# Fitting a helical minibinder to a BTB domain

An arginine stands beside a patch of nonpolar side chains on the target, a BTB domain-containing protein from Pyroglyphidae. A 63-residue minibinder lays two helices across this site.

Target sequence: MQANNDQQQQQQLQKNRMMISNSNNNKRKKIDFCQMEIFKKFQNPYYCVISNDEYDFICHRIFIMAMSDYFRSLFDQTEDYYDYCRKKIPRIYLKQFDNHTLESFIKFAYTLRLEHDDDDSLETLEIMKKLLEFSNYINCVEMMEYLQMKMMNFHLKNEK

Starting binder: MSKEILSKFMQKLKDLVDKYLKAVAEVYEKGEATPEVLEELENELVDAIKKLIREFVEVALSQ

The predicted pose of the binder on its target:
């Protein structure tokens, strides 16, 4: 019964191997928009990854490029690549923006809808402010104007 | 912004992507799929989507 130290060592070694394996294979969580049921209909083979420190967002690059020339320029010049489906696809690192901001942007690029378009909550206003900052950073005039309209309407409703 | 207006824009987006995919398939079938031709087809699609996004936002702003 004195395999206790050996058993504890084996568990610690197993944990260390798992952490090393995770570091080698995938350091960040992954959201693959190209595999989502509602987006699978865009069977376009040209992909990209938008990342922050926590997530890699895999998406069809045509929608991202259409939103802003900022991304169009970066994809022409990128030296950062991601292995996806046995291809090397470009990755854009935007570590200053949180998960919800990046996810909301990508959903808007695909659907022309904000995640909370029909929701008047205070949480929705905070999300729109962060997304407006992002839109300004990437110089996406269309999304900036859309957000400013939605935020104005939110303000008018709450002034009564 | 009605569901009908949004659905119309989403259908137009799908139509643009389908047209692009058909054009890509045709250039491969003809043996004309050079990097330059494929890049031009992608740029044409991206430009068309940019115009569609602008149209949607202008409709939404006019509401």
């Amino acid at each position: 019964m004195q395999a206790n130290n050996d058993q504890q060592q084996q568990q610690q070694l197993q944990k260390n191997r798992m952490m090393i394996s995770n570091s080698n294979n995938n350091k960040r969580k992954k959201i693959d928009f190209c595999q989502m049921e509602i987006f699978k209909k865009f069977q376009n083979p040209y992909y990209c990854v938008i990342s922050n420190d926590e997530y890699d967002f895999i998406c069809h690059r045509i929608f991202i490029m259409a939103m802003s020339d900022y991304f169009r320029s970066l994809f022409d010049q990128t030296e950062d690549y991601y292995d996806y489906c046995r291809k090397k696809i470009p990755r854009i690192y935007l570590k200053q923006f949180d998960n919800h901001t990046l996810e909301s942007f990508i959903k808007f690029a695909y659907t022309l809808r904000l995640e909370h378009d029909d929701d008047d909550s205070l949480e929705t206003l905070e999300i729109m402010k962060k997304l407006l900052e992002f839109s300004n950073y990437i110089n996406c005039v269309e999304m900036m104007e859309y957000l400013q309209m939605k935020m104005m309407n939110f303000h008018l409703k709450n002034e009564k | 912004m009605s569901k009908e207006i949004l659905s119309k824009f989403m259908q137009k987006l799908k139509d643009l992507v389908d047209k692009y995919l058909k054009a890509v398939a045709e250039v491969y079938e003809k043996g004309e799929a050079t990097p330059e031709v494929l890049e031009e087809l992608e740029n044409e699609l991206v430009d068309a989507i940019k115009k569609l996004i602008r149209e949607f936002v202008e409709v939404a702003l006019s509401q």

Binder helix 2 runs past that arginine, R72, and over target I62, A66 and Y146, while helix 1 meets target F42 and T111. All structures and outcomes here come from prediction, and none from laboratory measurement. Substitutions are made in the working design, the best one so far.

## 1. M1L + L61P

What happens with leucine at the binder's first position and proline near the end of helix 2? The design is predicted to bind far more weakly. L61 originally rests against target E145 and M149, while M1 has no lasting contact. The variant cannot be placed reliably. Proline may disrupt the helix, though neither substitution is tested alone.

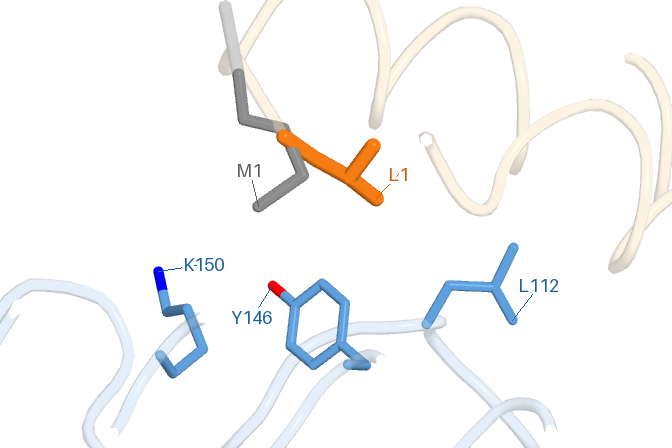
M1L, overlaid on the earlier pose near target L112, Y146 and K150, with the old side chain gray, the new one orange and target residues blue. In every panel, a dashed line is a polar contact in that particular model; only those that persist from model to model count as bonds in the text.

## 2. L52I

Does moving a side-chain branch in helix 2 matter? The substitution is computed to be strongly favorable and enters the working design. Neither residue touches the target consistently. Elsewhere, binder L13 moves from target F42 and F63 to L112, and binder Y20 stops packing against target Y46. The helices may settle differently, but the contacts do not explain the gain.

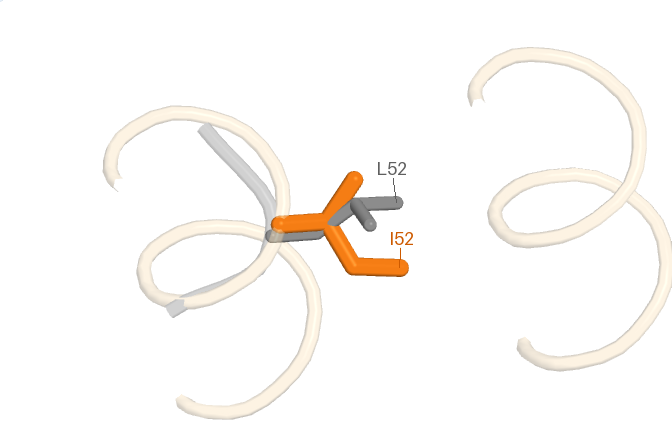
L52I, with no target residue close enough to draw.

## 3. K50L + F56I

Can branched nonpolar residues replace a lysine and a ring in helix 2? Much weaker binding is predicted. Beforehand, K50 pairs with target D69, and F56 lies against target F108, L112 and Y146. No dependable arrangement emerges afterward, so either loss could contribute.

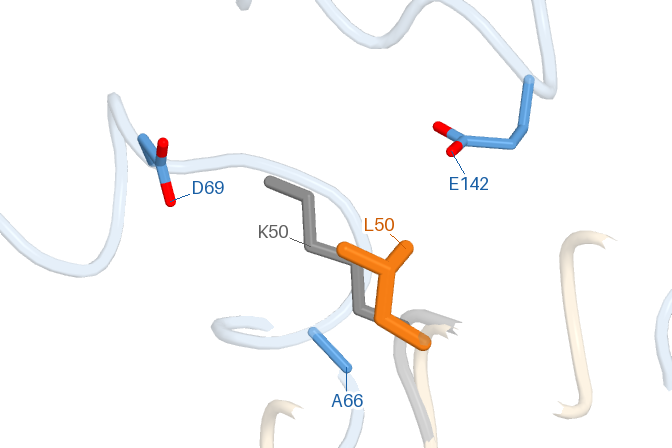
K50L beside target A66, D69 and E142.

## 4. V57L

What about a longer side chain late in helix 2? Predicted binding is essentially unchanged, so valine stays. Leucine keeps the contact with target E142 and reaches Y146, while binder F56 loses target L112. The gains and losses may cancel.

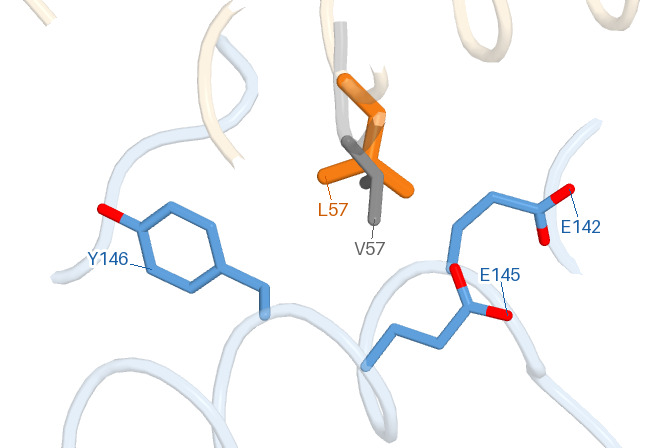
V57L with target E142, E145 and Y146.

## 5. M10F + E42R + L61N

How do a new ring, a reversed charge and a polar helix end fare together? They are computed to be highly unfavorable. Binder position 42 trades its salt bridge with target R61 for likely repulsion, despite pairing with target D76. Position 10 leaves target T111 and L112 for F42, and binder N61 only grazes target M149. Each could carry a cost.

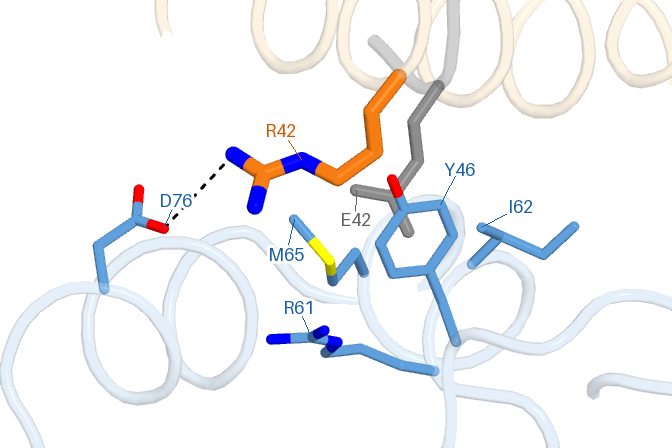
E42R among target Y46, R61, I62, M65 and D76.

## 6. E42Q + V46H

Does helix 2 accept glutamine and histidine here? This design is predicted to bind much more weakly, and its placement is uncertain. Glutamine removes the charge that pairs with target R61. Histidine may be too bulky or polar for valine's seat among target I62, M65, A66 and R72.

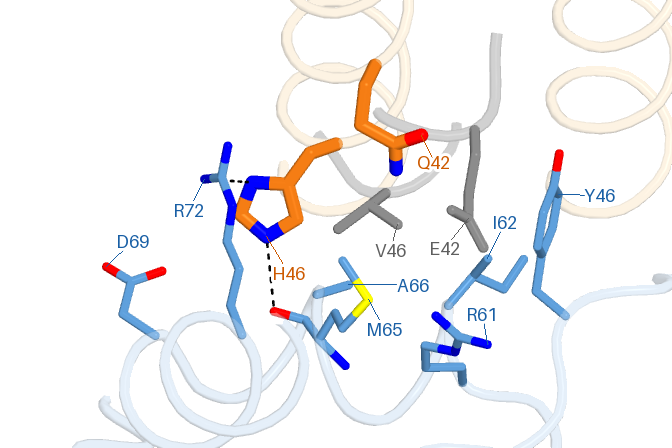
E42Q + V46H near target R61, I62, M65, A66 and R72.

## 7. E42K + K50Q + I53V

What if helix 2 has two charges altered and an isoleucine shortened? The combination is computed to be very unfavorable. The original residues form salt bridges with target R61 and D69 and cover target A66, M67 and E142. With no trustworthy model of the new complex, lost charge pairing and thinner packing are only possible explanations.

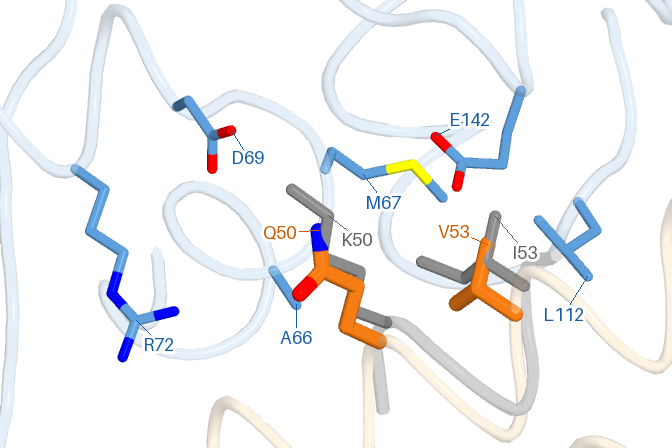
K50Q + I53V near target A66, M67, D69 and E142.

## 8. F56M + L61V

How do methionine and valine suit the end of helix 2? The prediction is weaker binding. M56 keeps target L112 but loses F108 and Y146, and V61 keeps target E145 but loses M149. Reduced coverage of this largely nonpolar surface plausibly accounts for the decline.

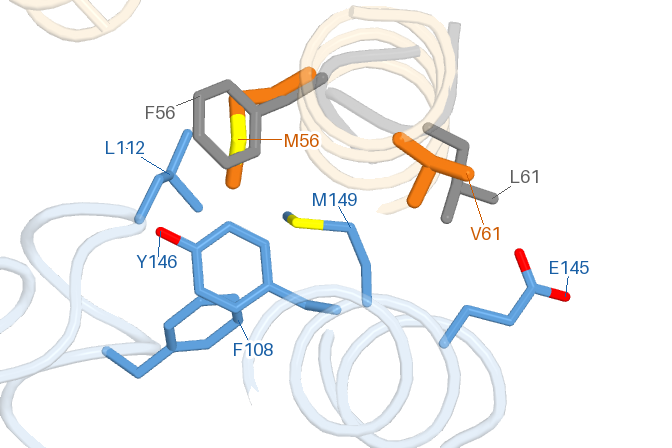
F56M + L61V with target F108, L112, E145, Y146 and M149.

## 9. L6I + K50R

Does a conservative substitution in each helix make a difference? The pair is computed to be neutral and is not kept. Binder position 6 still touches target R113. R50 preserves the salt bridge to target D69 and hydrogen-bonds to the backbone of M65 and A66, but nearby target R72 may repel it.

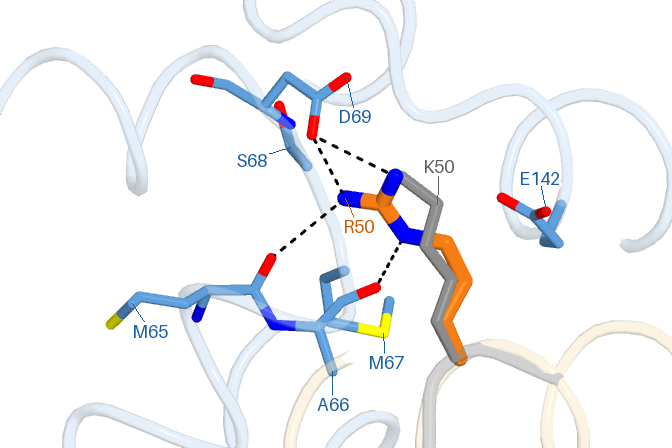
K50R beside target M65, A66 and D69.

## 10. L13W + Y20F

What follows when helix 1 gains a tryptophan and sheds a hydroxyl? The design is predicted to bind more weakly. W13 reaches target F39 and F63 as well as L112. F20 gives up a hydrogen bond to target N44 to lie against F42 and Y46, and binder N43 loses its hydrogen bond to target R72. The added packing apparently fails to compensate.

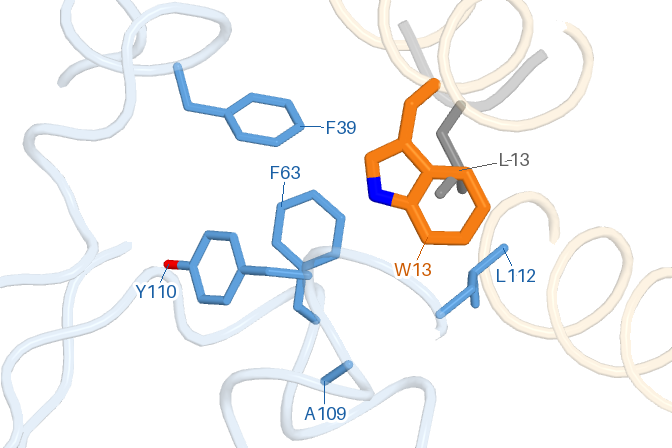
L13W among target F39, F63 and L112.

## 11. M10L

Can leucine stand in for methionine in helix 1? Predicted binding holds about level, and the working design stays as it is. Both side chains lean on target T111 and L112, consistent with their similar size and nonpolar character.

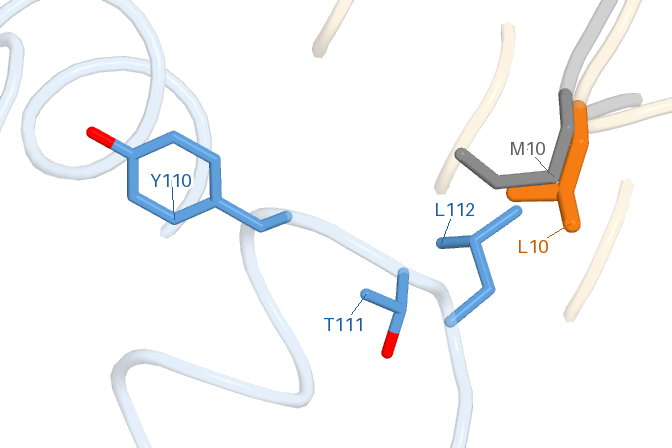
M10L near target Y110, T111 and L112.

## 12. K3E + M10Q

What do an acid and an amide bring to early helix 1? Tighter binding is predicted, and both are carried forward. Binder position 3, previously without a stable partner, forms a salt bridge with target R113. Q10 exchanges packing against target T111 and L112 for a hydrogen bond to the T111 backbone. Either polar contact could supply the gain.

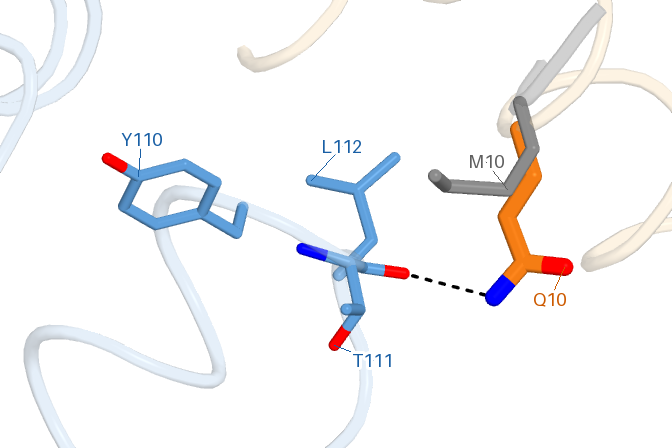
M10Q beside target Y110, T111 and L112.

## 13. K50R

How does arginine at binder position 50 behave alone? It is computed to make little difference, so lysine remains. The salt bridge to target D69 persists, and new hydrogen bonds to the target backbone may again be offset by the positive charge of R72.

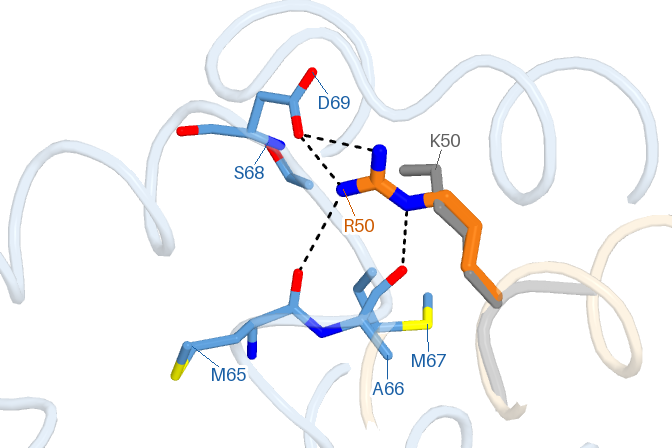
K50R with target M65, A66, M67, S68 and D69.

## 14. L6Q + N43S

What of glutamine in helix 1 and serine in helix 2? The design is predicted to bind about as tightly, and neither is adopted. Q6 replaces packing against target L112 with a hydrogen bond to its backbone. S43, like asparagine, hydrogen-bonds to target R72, so both positions keep their partners.

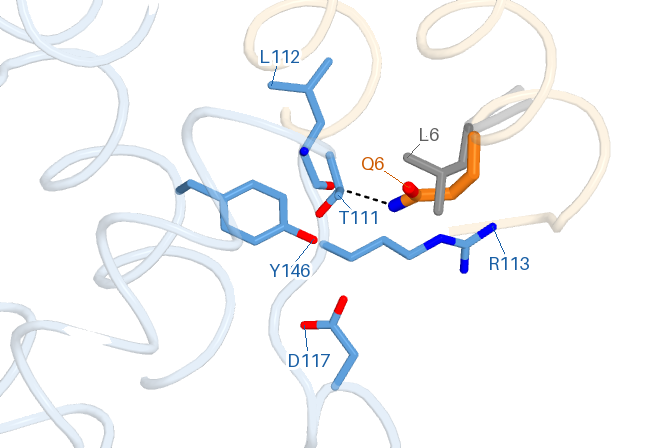
L6Q near target T111, L112 and R113.

## 15. L13T + E42L + N43F

What if helix 1 takes a threonine while two polar residues in helix 2 turn nonpolar? The set is computed to be favorable and joins the working design. L42 gives up target R61 and I62, keeps Y46 and gains M65. F43 lies against target M65 and R72 in place of a hydrogen bond, and T13 shifts from target L112 to F63. Burying M65 may outweigh the lost polar contacts, including binder K50's bridge to target D69, but no substitution can be credited alone.

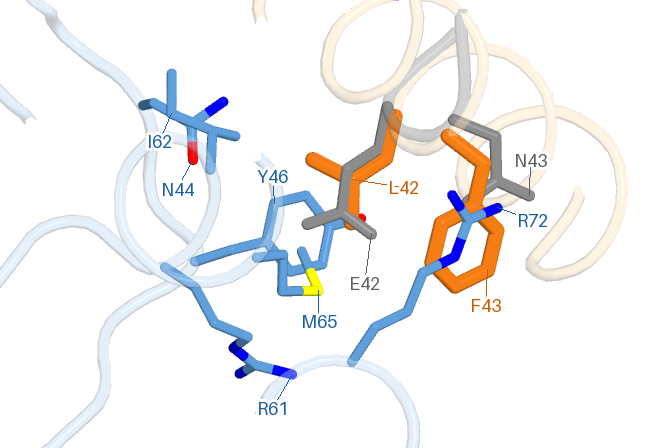
E42L + N43F among target Y46, R61, M65 and R72.

## 16. K50R + K51Q + F56M

How does helix 2 respond to replacing two lysines and a phenylalanine? Computed binding barely moves, and the set is left out. R50 restores the bridge to target D69 but approaches R72, while position 51 stays clear of the target. M56 loses target F108 and Y146, which binder M1 now contacts, perhaps in compensation.

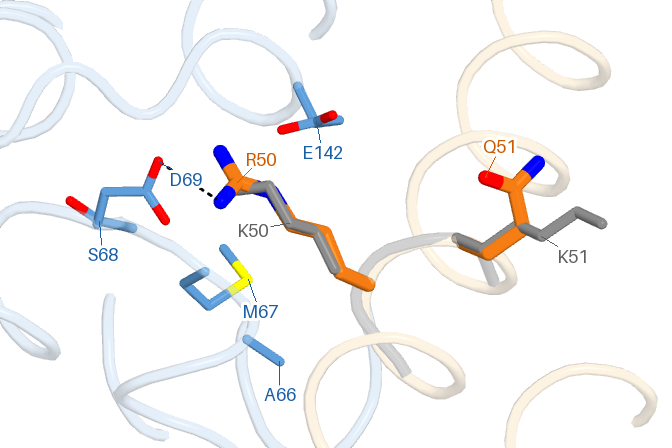
K50R + K51Q near target A66, D69 and E142.

## What this target wants

The best overall is design 15, which carries K3E + M10Q + L13T + E42L + N43F + L52I. It has a confidently modelled interface and is predicted to bind far more tightly than the start.

Final binder: MSEEILSKFQQKTKDLVDKYLKAVAEVYEKGEATPEVLEELLFELVDAIKKIIREFVEVALSQ

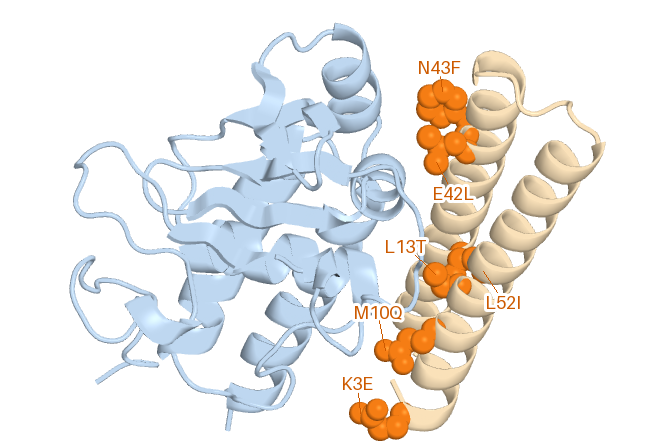
The final complex, with the target pale blue, the binder pale orange and side chains that differ from the start as orange spheres.

The predictions favor a nonpolar face along helix 2. Binder L42 and F43 cover target M65, binder V46, I49 and I53 surround target A66, and binder F56 and L61 reach target Y146 and M149. Isoleucine is preferred at position 52, although it makes no direct contact. Around this face, binder E3, D47 and R54 meet opposite charges at target R113, R72 and the E142 and E145 pair, while binder Q10 bonds to the target backbone and a small T13 touches target F63.

The cautions all come from combined substitutions. Predictions disfavor designs with a positive charge or glutamine at binder position 42, histidine at 46, leucine or glutamine at 50, valine at 53, isoleucine at 56, tryptophan at 13, or proline or a shorter or polar residue at 61. Extra contacts alone do not ensure tighter predicted binding.